# Substitutions in a nanobody directed at a DUF483 domain-containing protein

Target, a DUF483 domain-containing protein from the Methanomada group (possibly a single domain of it): MNAVESMEEIFKRIIVARNGKSNLNFIGVHIENMDDEIYNYILSRLIRQIDIVKKYNPKVRPAIDPMVSSELGVYSGLDFPEEYGALMGYPKCCIESFKSARFGIDNEHLKEAEEIKKEIKNDILENNKDVKEKVAIIMPSGFIPCSLKCKKAWERNLISIVSYKEYSLIQDLEAELFKELPHFHGAYNEYYEKILLL

Starting nanobody: QVQLVESGGGLVQPGGSLRLSCVDSRSISDLTLYNWYRQAPGKERELVAALARDRVIYYADSVKGRFTISRDNAKNTVYLQMRDLKPEDTAVYYCNLNDLAGGKSSPWGQGTQVTVSS

Structure prediction before any mutation:
Amino acid sequence: MNAVESMEEIFKRIIVARNGKSNLNFIGVHIENMDDEIYNYILSRLIRQIDIVKKYNPKVRPAIDPMVSSELGVYSGLDFPEEYGALMGYPKCCIESFKSARFGIDNEHLKEAEEIKKEIKNDILENNKDVKEKVAIIMPSGFIPCSLKCKKAWERNLISIVSYKEYSLIQDLEAELFKELPHFHGAYNEYYEKILLL
Amino acid sequence: QVQLVESGGGLVQPGGSLRLSCVDSRSISDLTLYNWYRQAPGKERELVAALARDRVIYYADSVKGRFTISRDNAKNTVYLQMRDLKPEDTAVYYCNLNDLAGGKSSPWGQGTQVTVSS
């Protein structure tokens, strides 16, 4: 599922929840009972975000719009990580890891990044590859994987390694999102978590 | 003001077909979510199909493969093509929209009655 399709699936899950058809007992009920103006507002921001993402076609989808995430309760205390993770399409192993108090990129993730860095450097040296082909690990901001090597997260395009050109495209995408969909959540001005490899 | 008018309902035998129409008195916009709902007697109104721009977003499991939502921007009309109709499809059908740009949803119209009986 590409970045656009992934975000359209989230859009669909919100509509399904609004109409009482989801298995989301807490977030689903919140969406179902949401004031109509607020509901239409978050859909408006999400569909506009999807339109912008289409122009860039990134390897990894950005974090969904901070105003949308805020209305779904994710910034108010992370009360329902199982339901939020299901809504966002996160693997169950990553949700379980988060539940065990892994709320951010930690030392184990950093060790995994160093291992990946070494593997890439060896590949460049042994195969004469361009150093600009693999410059960063990219994830949606706020997604905390159980491991940077999580097979399911990679298969779902929630983690990828990007070239210099792809990294620059992601920066341009973030700039357009910030400009066209302004928000007042200053601490959440980034749409991607970026771990540099070089 | 957004005003939606449903039409195309009627009495049909099982296995029959009907096409419902929903006319938007304004113009169809790319920032609009169009919905078809139905309400059988004694039941809650349920979402049947939803269309955002040129993409079908949702079909209810009970109608998947039998119903098709579509739009004709030149006629300001959204359609629900119903095939292989069953008695359980008997309901009043309503269209509504979410104006995502303006943040408003349309009021419910009168609907159009679909009756499937042998």

The site is mostly helical. One stretch of the target runs from Glu8 through the hydrophobic Phe11, Ile15 and Val16 to Asn19 and the loop residue Lys21. Another runs from the polar Asp36 and Asn40 through Leu43, Ser44 and Ile47 to the charged Arg48, Asp51 and Lys54. The nanobody meets them with its three binding loops (CDR1, CDR2 and CDR3) and part of its framework.

All structures and binding effects described here are computed, and none is measured. Numbering is sequential along each chain and follows no antibody scheme. Each step alters the running best, initially the starting nanobody.

## 1. Arg55 to Tyr

Changing Arg55 to Tyr in CDR2 is computed to be strongly favorable. The arginine forms a salt bridge with target Glu8 but lies near the positive charge of target Lys54. The tyrosine rests against target Glu8, Ile47, Ile50 and Lys54 and hydrogen bonds to target Asp51, while binder Val56 gains contact with target Phe11. In this setting, broader packing and less repulsion probably outweigh the lost salt bridge. Tyr55 is carried forward.

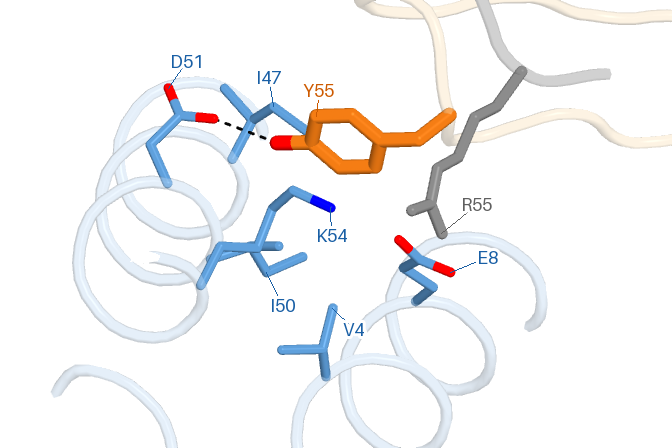
Arg55 to Tyr, with the old side chain gray, the new one orange and target residues, including Glu8, Ile47, Asp51 and Lys54, blue. These views use one predicted model apiece and draw its polar contacts as dashes; the discussion ignores those that don't recur across predictions.

## 2. Ala52 to Leu and Gly103 to His

Together, Ala52 to Leu and Gly103 to His are expected to help. In CDR2, the alanine touches only target Phe11, whereas leucine spans target Phe11 and Ile47. In CDR3, histidine trades the glycine's backbone hydrogen bond with target Asn40 for packing against target Asn40 and Tyr41.

Elsewhere, binder Tyr55 loses its contacts with target Ile47, Ile50 and Asp51, and binder Arg53 approaches the like-charged target Lys54. Better filling of the interface may offset these costs, though neither substitution can be credited alone. Both join the running best.

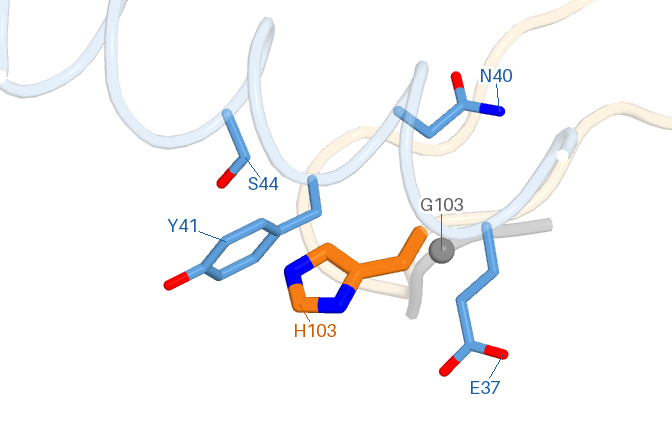
Gly103 to His beside target Glu37, Asn40, Tyr41 and Ser44.

## 3. Leu33 to Phe, Ile57 to Val and Asn98 to Leu

The combination of Leu33 to Phe, Ile57 to Val and Asn98 to Leu is expected to hurt. Phe33 in CDR1 extends from target Ile15 to Phe11 and Ile47, and Val57 in CDR2 adds target Ile15 to its contacts with Phe11 and Lys12. Leu98 in CDR3 lies against target Asn40 and Leu43 but cannot make the asparagine's hydrogen bond to Asn40.

In the framework, Tyr37 loses its hydrogen bond and packing with target Asn19, and Glu46 its salt bridge with target Lys21. The added hydrophobic contact apparently fails to repay the polar losses, and the variant is dropped.

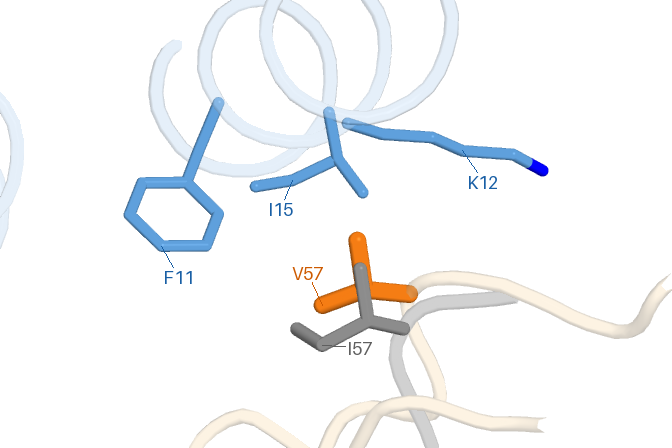
Ile57 to Val beside target Phe11, Lys12 and Ile15.

## 4. Leu31 to Met, Leu33 to Ile and Leu100 to Thr

This step makes the substitutions Leu31 to Met, Leu33 to Ile and Leu100 to Thr, and is computed to be favorable. Leu31 in CDR1 only grazes target Ile47, but the longer, flexible methionine lies along target Ser44, Ile47 and Arg48. Residue 33 shifts from target Ile15 to Phe11. Thr100 in CDR3 stays against target Leu43 and Ser44 and adds Ile47, giving up a backbone hydrogen bond to Ser44. Binder His103 exchanges target Asn40 for Glu37.

The methionine's reach is a plausible source of the gain, but it is not isolated here. All three substitutions are kept.

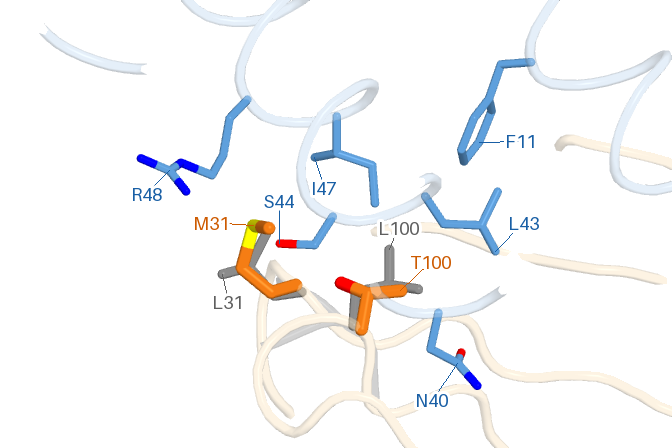
Leu100 to Thr and Leu31 to Met near target Leu43, Ser44, Ile47 and Arg48.

## 5. Arg53 to Lys, His103 to Arg and Ser105 to Thr

Applied together, Arg53 to Lys, His103 to Arg and Ser105 to Thr are expected to hurt badly. In the running best, Arg53 forms a salt bridge with target Asp51, His103 sits against target Glu37 and Tyr41, and Ser105 hydrogen bonds to target Asp36 and Asn40. The variant cannot be placed reliably on the target, so its contacts cannot show which change is responsible. The running best stands.

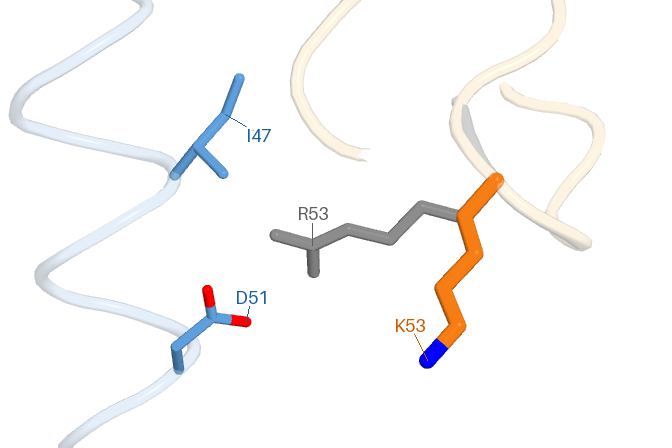
Arg53 to Lys, overlaid on the earlier pose, with target Ile47 and Asp51.

## 6. Tyr58 to Phe and Ser105 to Phe

Pairing Tyr58 to Phe with Ser105 to Phe is computed to be strongly unfavorable. No dependable binding pose emerges. Tyr58, which contacts target Val16, loses only its hydroxyl, whereas Ser105 becomes a bulky ring that cannot hydrogen bond to target Asp36 and Asn40. Chemistry makes the second change the likelier cause, although the two are not separated. Neither is kept.

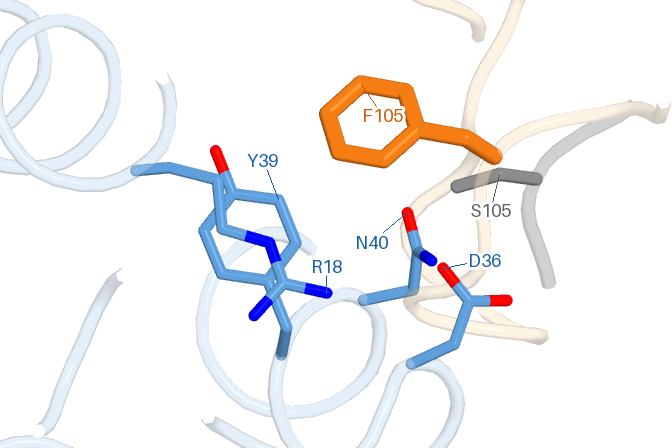
Ser105 to Phe, overlaid on the earlier pose, with target Arg18, Asp36, Tyr39 and Asn40.

## 7. Thr100 to Ser

On its own, Thr100 to Ser is expected to hurt greatly. The threonine nestles against target Leu43, Ser44 and Ile47, and with serine the nanobody's placement becomes uncertain. Serine retains the hydroxyl and lacks the methyl group, which suggests that this largely hydrophobic patch needs some nonpolar bulk. Thr100 stays.

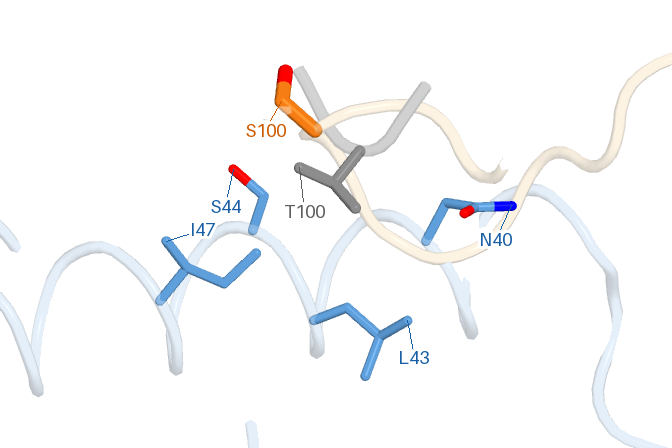
Thr100 to Ser, overlaid on the earlier pose, with target Asn40, Leu43, Ser44 and Ile47.

## 8. Tyr55 to Trp and Asp99 to Thr

The variant carrying Tyr55 to Trp and Asp99 to Thr is computed to be unfavorable. Tryptophan keeps the contact with target Glu8 and adds Phe11, while residue 99 only brushes target Asn40 in either form. Binder Leu52 loses target Phe11, and binder Thr100 loses target Ile47. The larger ring may displace existing packing, or the change at 99 may reshape CDR3. Both are discarded.

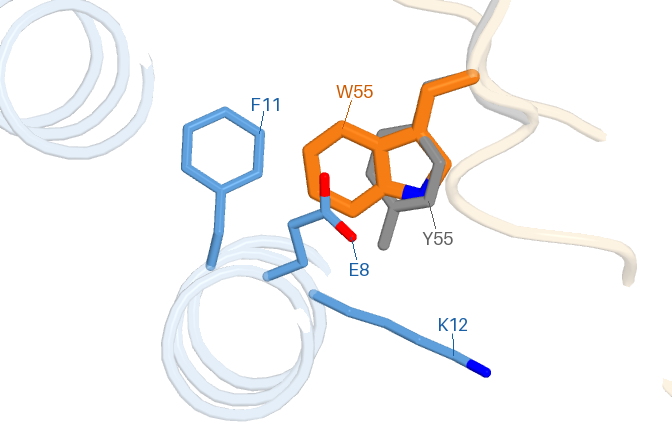
Tyr55 to Trp beside target Glu8, Phe11 and Lys12.

## 9. Tyr55 to Asp and Thr100 to Phe

Tyr55 to Asp combined with Thr100 to Phe is expected to hurt severely. The tyrosine rests on target Glu8, but aspartate, shorter and of the same charge as that residue, finds no stable partner. Phe100 still meets target Leu43, Ser44 and Ile47, yet binder Met31 loses target Ile47 and Arg48, and binder Ile57 loses target Phe11. Either substitution could contribute, and the running best is unchanged.

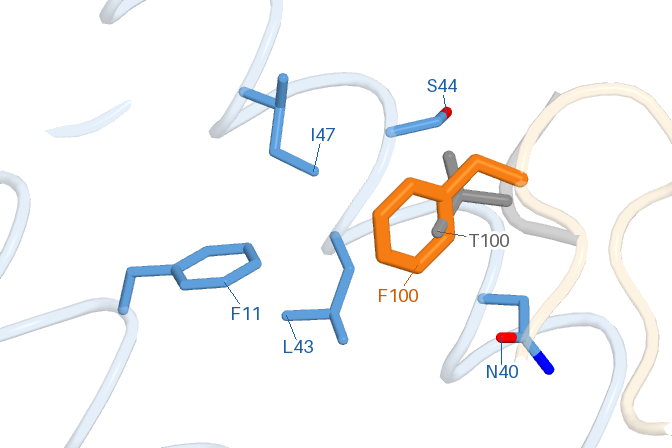
Thr100 to Phe among target Phe11, Leu43, Ser44 and Ile47.

## 10. Thr100 to Phe

Thr100 to Phe alone is computed to be strongly unfavorable. The ring touches the same target residues as the threonine, but binder Met31 comes away from target Ser44, Ile47 and Arg48. Binder residues 31 and 100 share this surface, so a large, rigid side chain at 100 probably crowds out its neighbor. This substitution could by itself account for step 9, and it is not adopted.

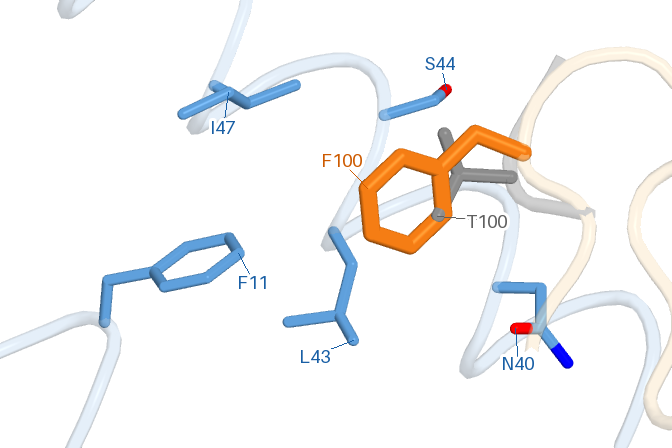
Thr100 to Phe with target Phe11, Asn40, Leu43, Ser44 and Ile47.

## 11. Asp99 to Gly

Changing Asp99 to Gly is expected to hurt by a wide margin. The aspartate has only marginal contact with target Asn40, yet the glycine variant has no reliable pose. Interface contacts do not explain this. Asp99 may support the shape of CDR3, which a flexible glycine would loosen. Asp99 is retained.

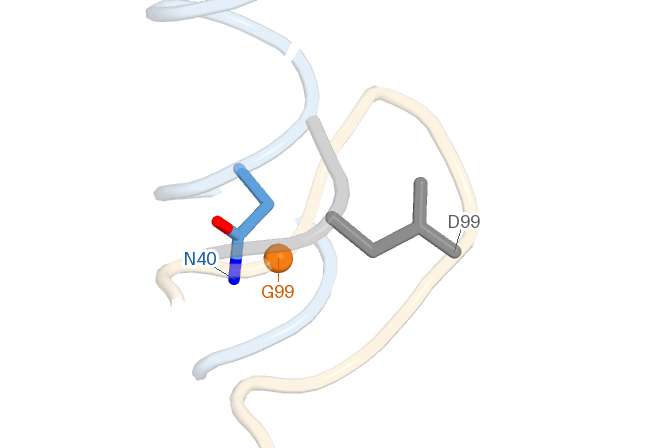
Asp99 to Gly, overlaid on the earlier pose, with target Asn40.

## 12. Tyr55 to Arg and Thr100 to Leu

Tyr55 to Arg and Thr100 to Leu, both returns to starting residues, are together computed to be about neutral. Arg55 replaces packing against target Glu8 with a salt bridge. Leu100 gives up target Ile47 and recovers the backbone hydrogen bond to target Ser44. Binder Met31 loses target Ser44, and binder His103 loses target Glu37.

The contrast with step 1 suggests that the tyrosine's advantage depends on its surroundings, since it has by now shed most of the contacts it first made. The running best keeps Tyr55 and Thr100.

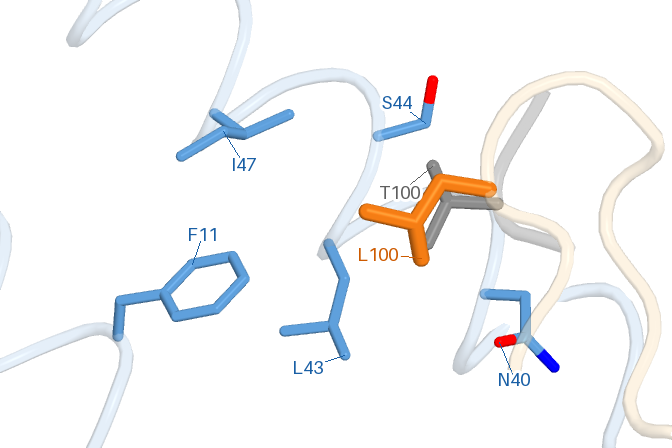
Thr100 to Leu near target Phe11, Leu43, Ser44 and Ile47.

## 13. Thr100 to Leu and Ser105 to Thr

Thr100 to Leu with Ser105 to Thr is expected to make little difference. Leucine again covers target Leu43 and Ser44, swapping the Ile47 contact for a backbone hydrogen bond to Ser44. Thr105 preserves the hydrogen bonds to target Asp36 and Asn40. Binder Tyr55 gains a hydrogen bond to the backbone of target Glu8, and binder His103 regains target Asn40, with no net predicted benefit. Leucine and threonine appear comparable at 100, and neither substitution is carried forward.

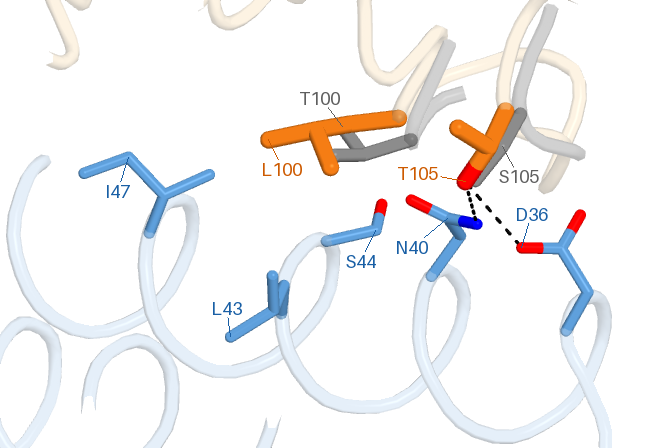
Thr100 to Leu and Ser105 to Thr with target Asp36, Asn40, Leu43, Ser44 and Ile47.

## 14. Ser105 to Thr

By itself, Ser105 to Thr is computed to be essentially neutral. Both residues carry a hydroxyl and make the same hydrogen bonds to target Asp36 and Asn40, which probably explains the tolerance. The loss in step 5 therefore more likely involves Arg53 to Lys, His103 to Arg or both. Ser105 remains.

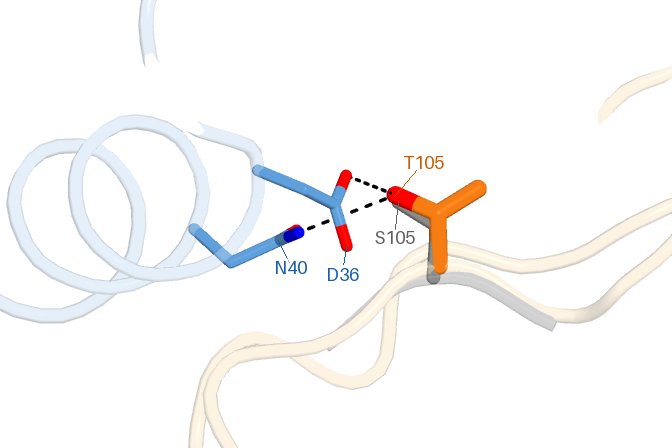
Ser105 to Thr beside target Asp36 and Asn40.

## 15. Tyr55 to Val, Ala101 to Glu and Lys104 to Leu

The set of Tyr55 to Val, Ala101 to Glu and Lys104 to Leu is expected to hurt. Two CDR3 positions that scarcely reach the target gain partners: Glu101 forms a salt bridge with target Arg48, and the Leu104 backbone hydrogen bonds to target Asn40. The short Val55, however, loses target Glu8 and has no lasting contact. That loss may outweigh the new polar bonds, which must compete with water, but the individual effects are unresolved. The variant is set aside.

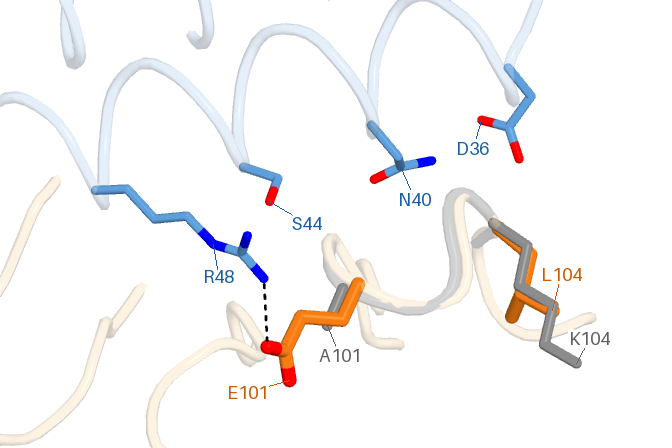
Lys104 to Leu and Ala101 to Glu with target Asp36, Asn40, Ser44 and Arg48.

## 16. Met31 to Ile and Thr100 to Ser

Met31 to Ile together with Thr100 to Ser is computed to be strongly unfavorable. The original pair covers target Leu43, Ser44, Ile47 and Arg48, and the variant yields no trustworthy pose. Because Ser100 alone causes a large predicted loss in step 7, the effect of Ile31 remains unknown. Neither is kept.

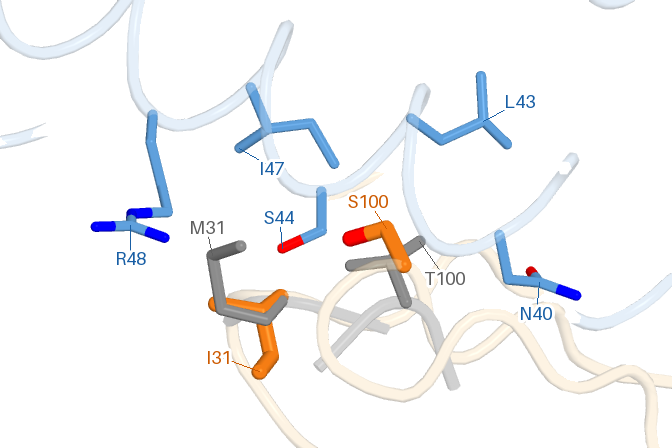
Thr100 to Ser and Met31 to Ile, overlaid on the earlier pose, with target Leu43, Ser44, Ile47 and Arg48.

## The final design and what the predictions favor

The best design overall comes from step 4 and is predicted to bind far better than the start, with a confidently modelled interface. Its substituted residues are Met31, Ile33, Leu52, Tyr55, Thr100 and His103.

Final nanobody: QVQLVESGGGLVQPGGSLRLSCVDSRSISDMTIYNWYRQAPGKERELVAALLRDYVIYYADSVKGRFTISRDNAKNTVYLQMRDLKPEDTAVYYCNLNDTAGHKSSPWGQGTQVTVSS

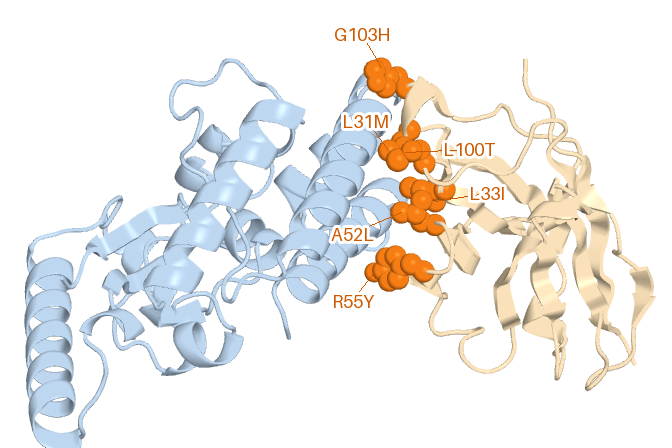
The final complex, with the target pale blue, the nanobody pale orange and side chains that differ from the start as orange spheres.

The predictions favor medium-sized, mostly nonpolar side chains over the target's Phe11, Ile15, Leu43 and Ile47. Binder Met31, Ile33, Leu52 and Ile57 supply these, together with threonine or leucine at 100. Binder position 55 appears to need enough length to reach target Glu8, as tyrosine and arginine have.

Around this center, the favored designs keep polar links from binder Tyr37 to target Asn19, binder Glu46 to target Lys21, binder Arg53 to target Asp51 and binder Asn98 to target Asn40. They also place a small hydroxyl-bearing residue at 105 against target Asp36 and Asn40, with binder His103 on target Tyr41 and binder Tyr58 on target Val16.

The clearest predicted liabilities in the binder are serine or phenylalanine at 100 and glycine at 99. Combined substitutions also argue, less directly, against a bulky ring at 105, against short side chains or tryptophan at 55, and against adding hydrophobic contact at the expense of the surrounding hydrogen bonds and salt bridges.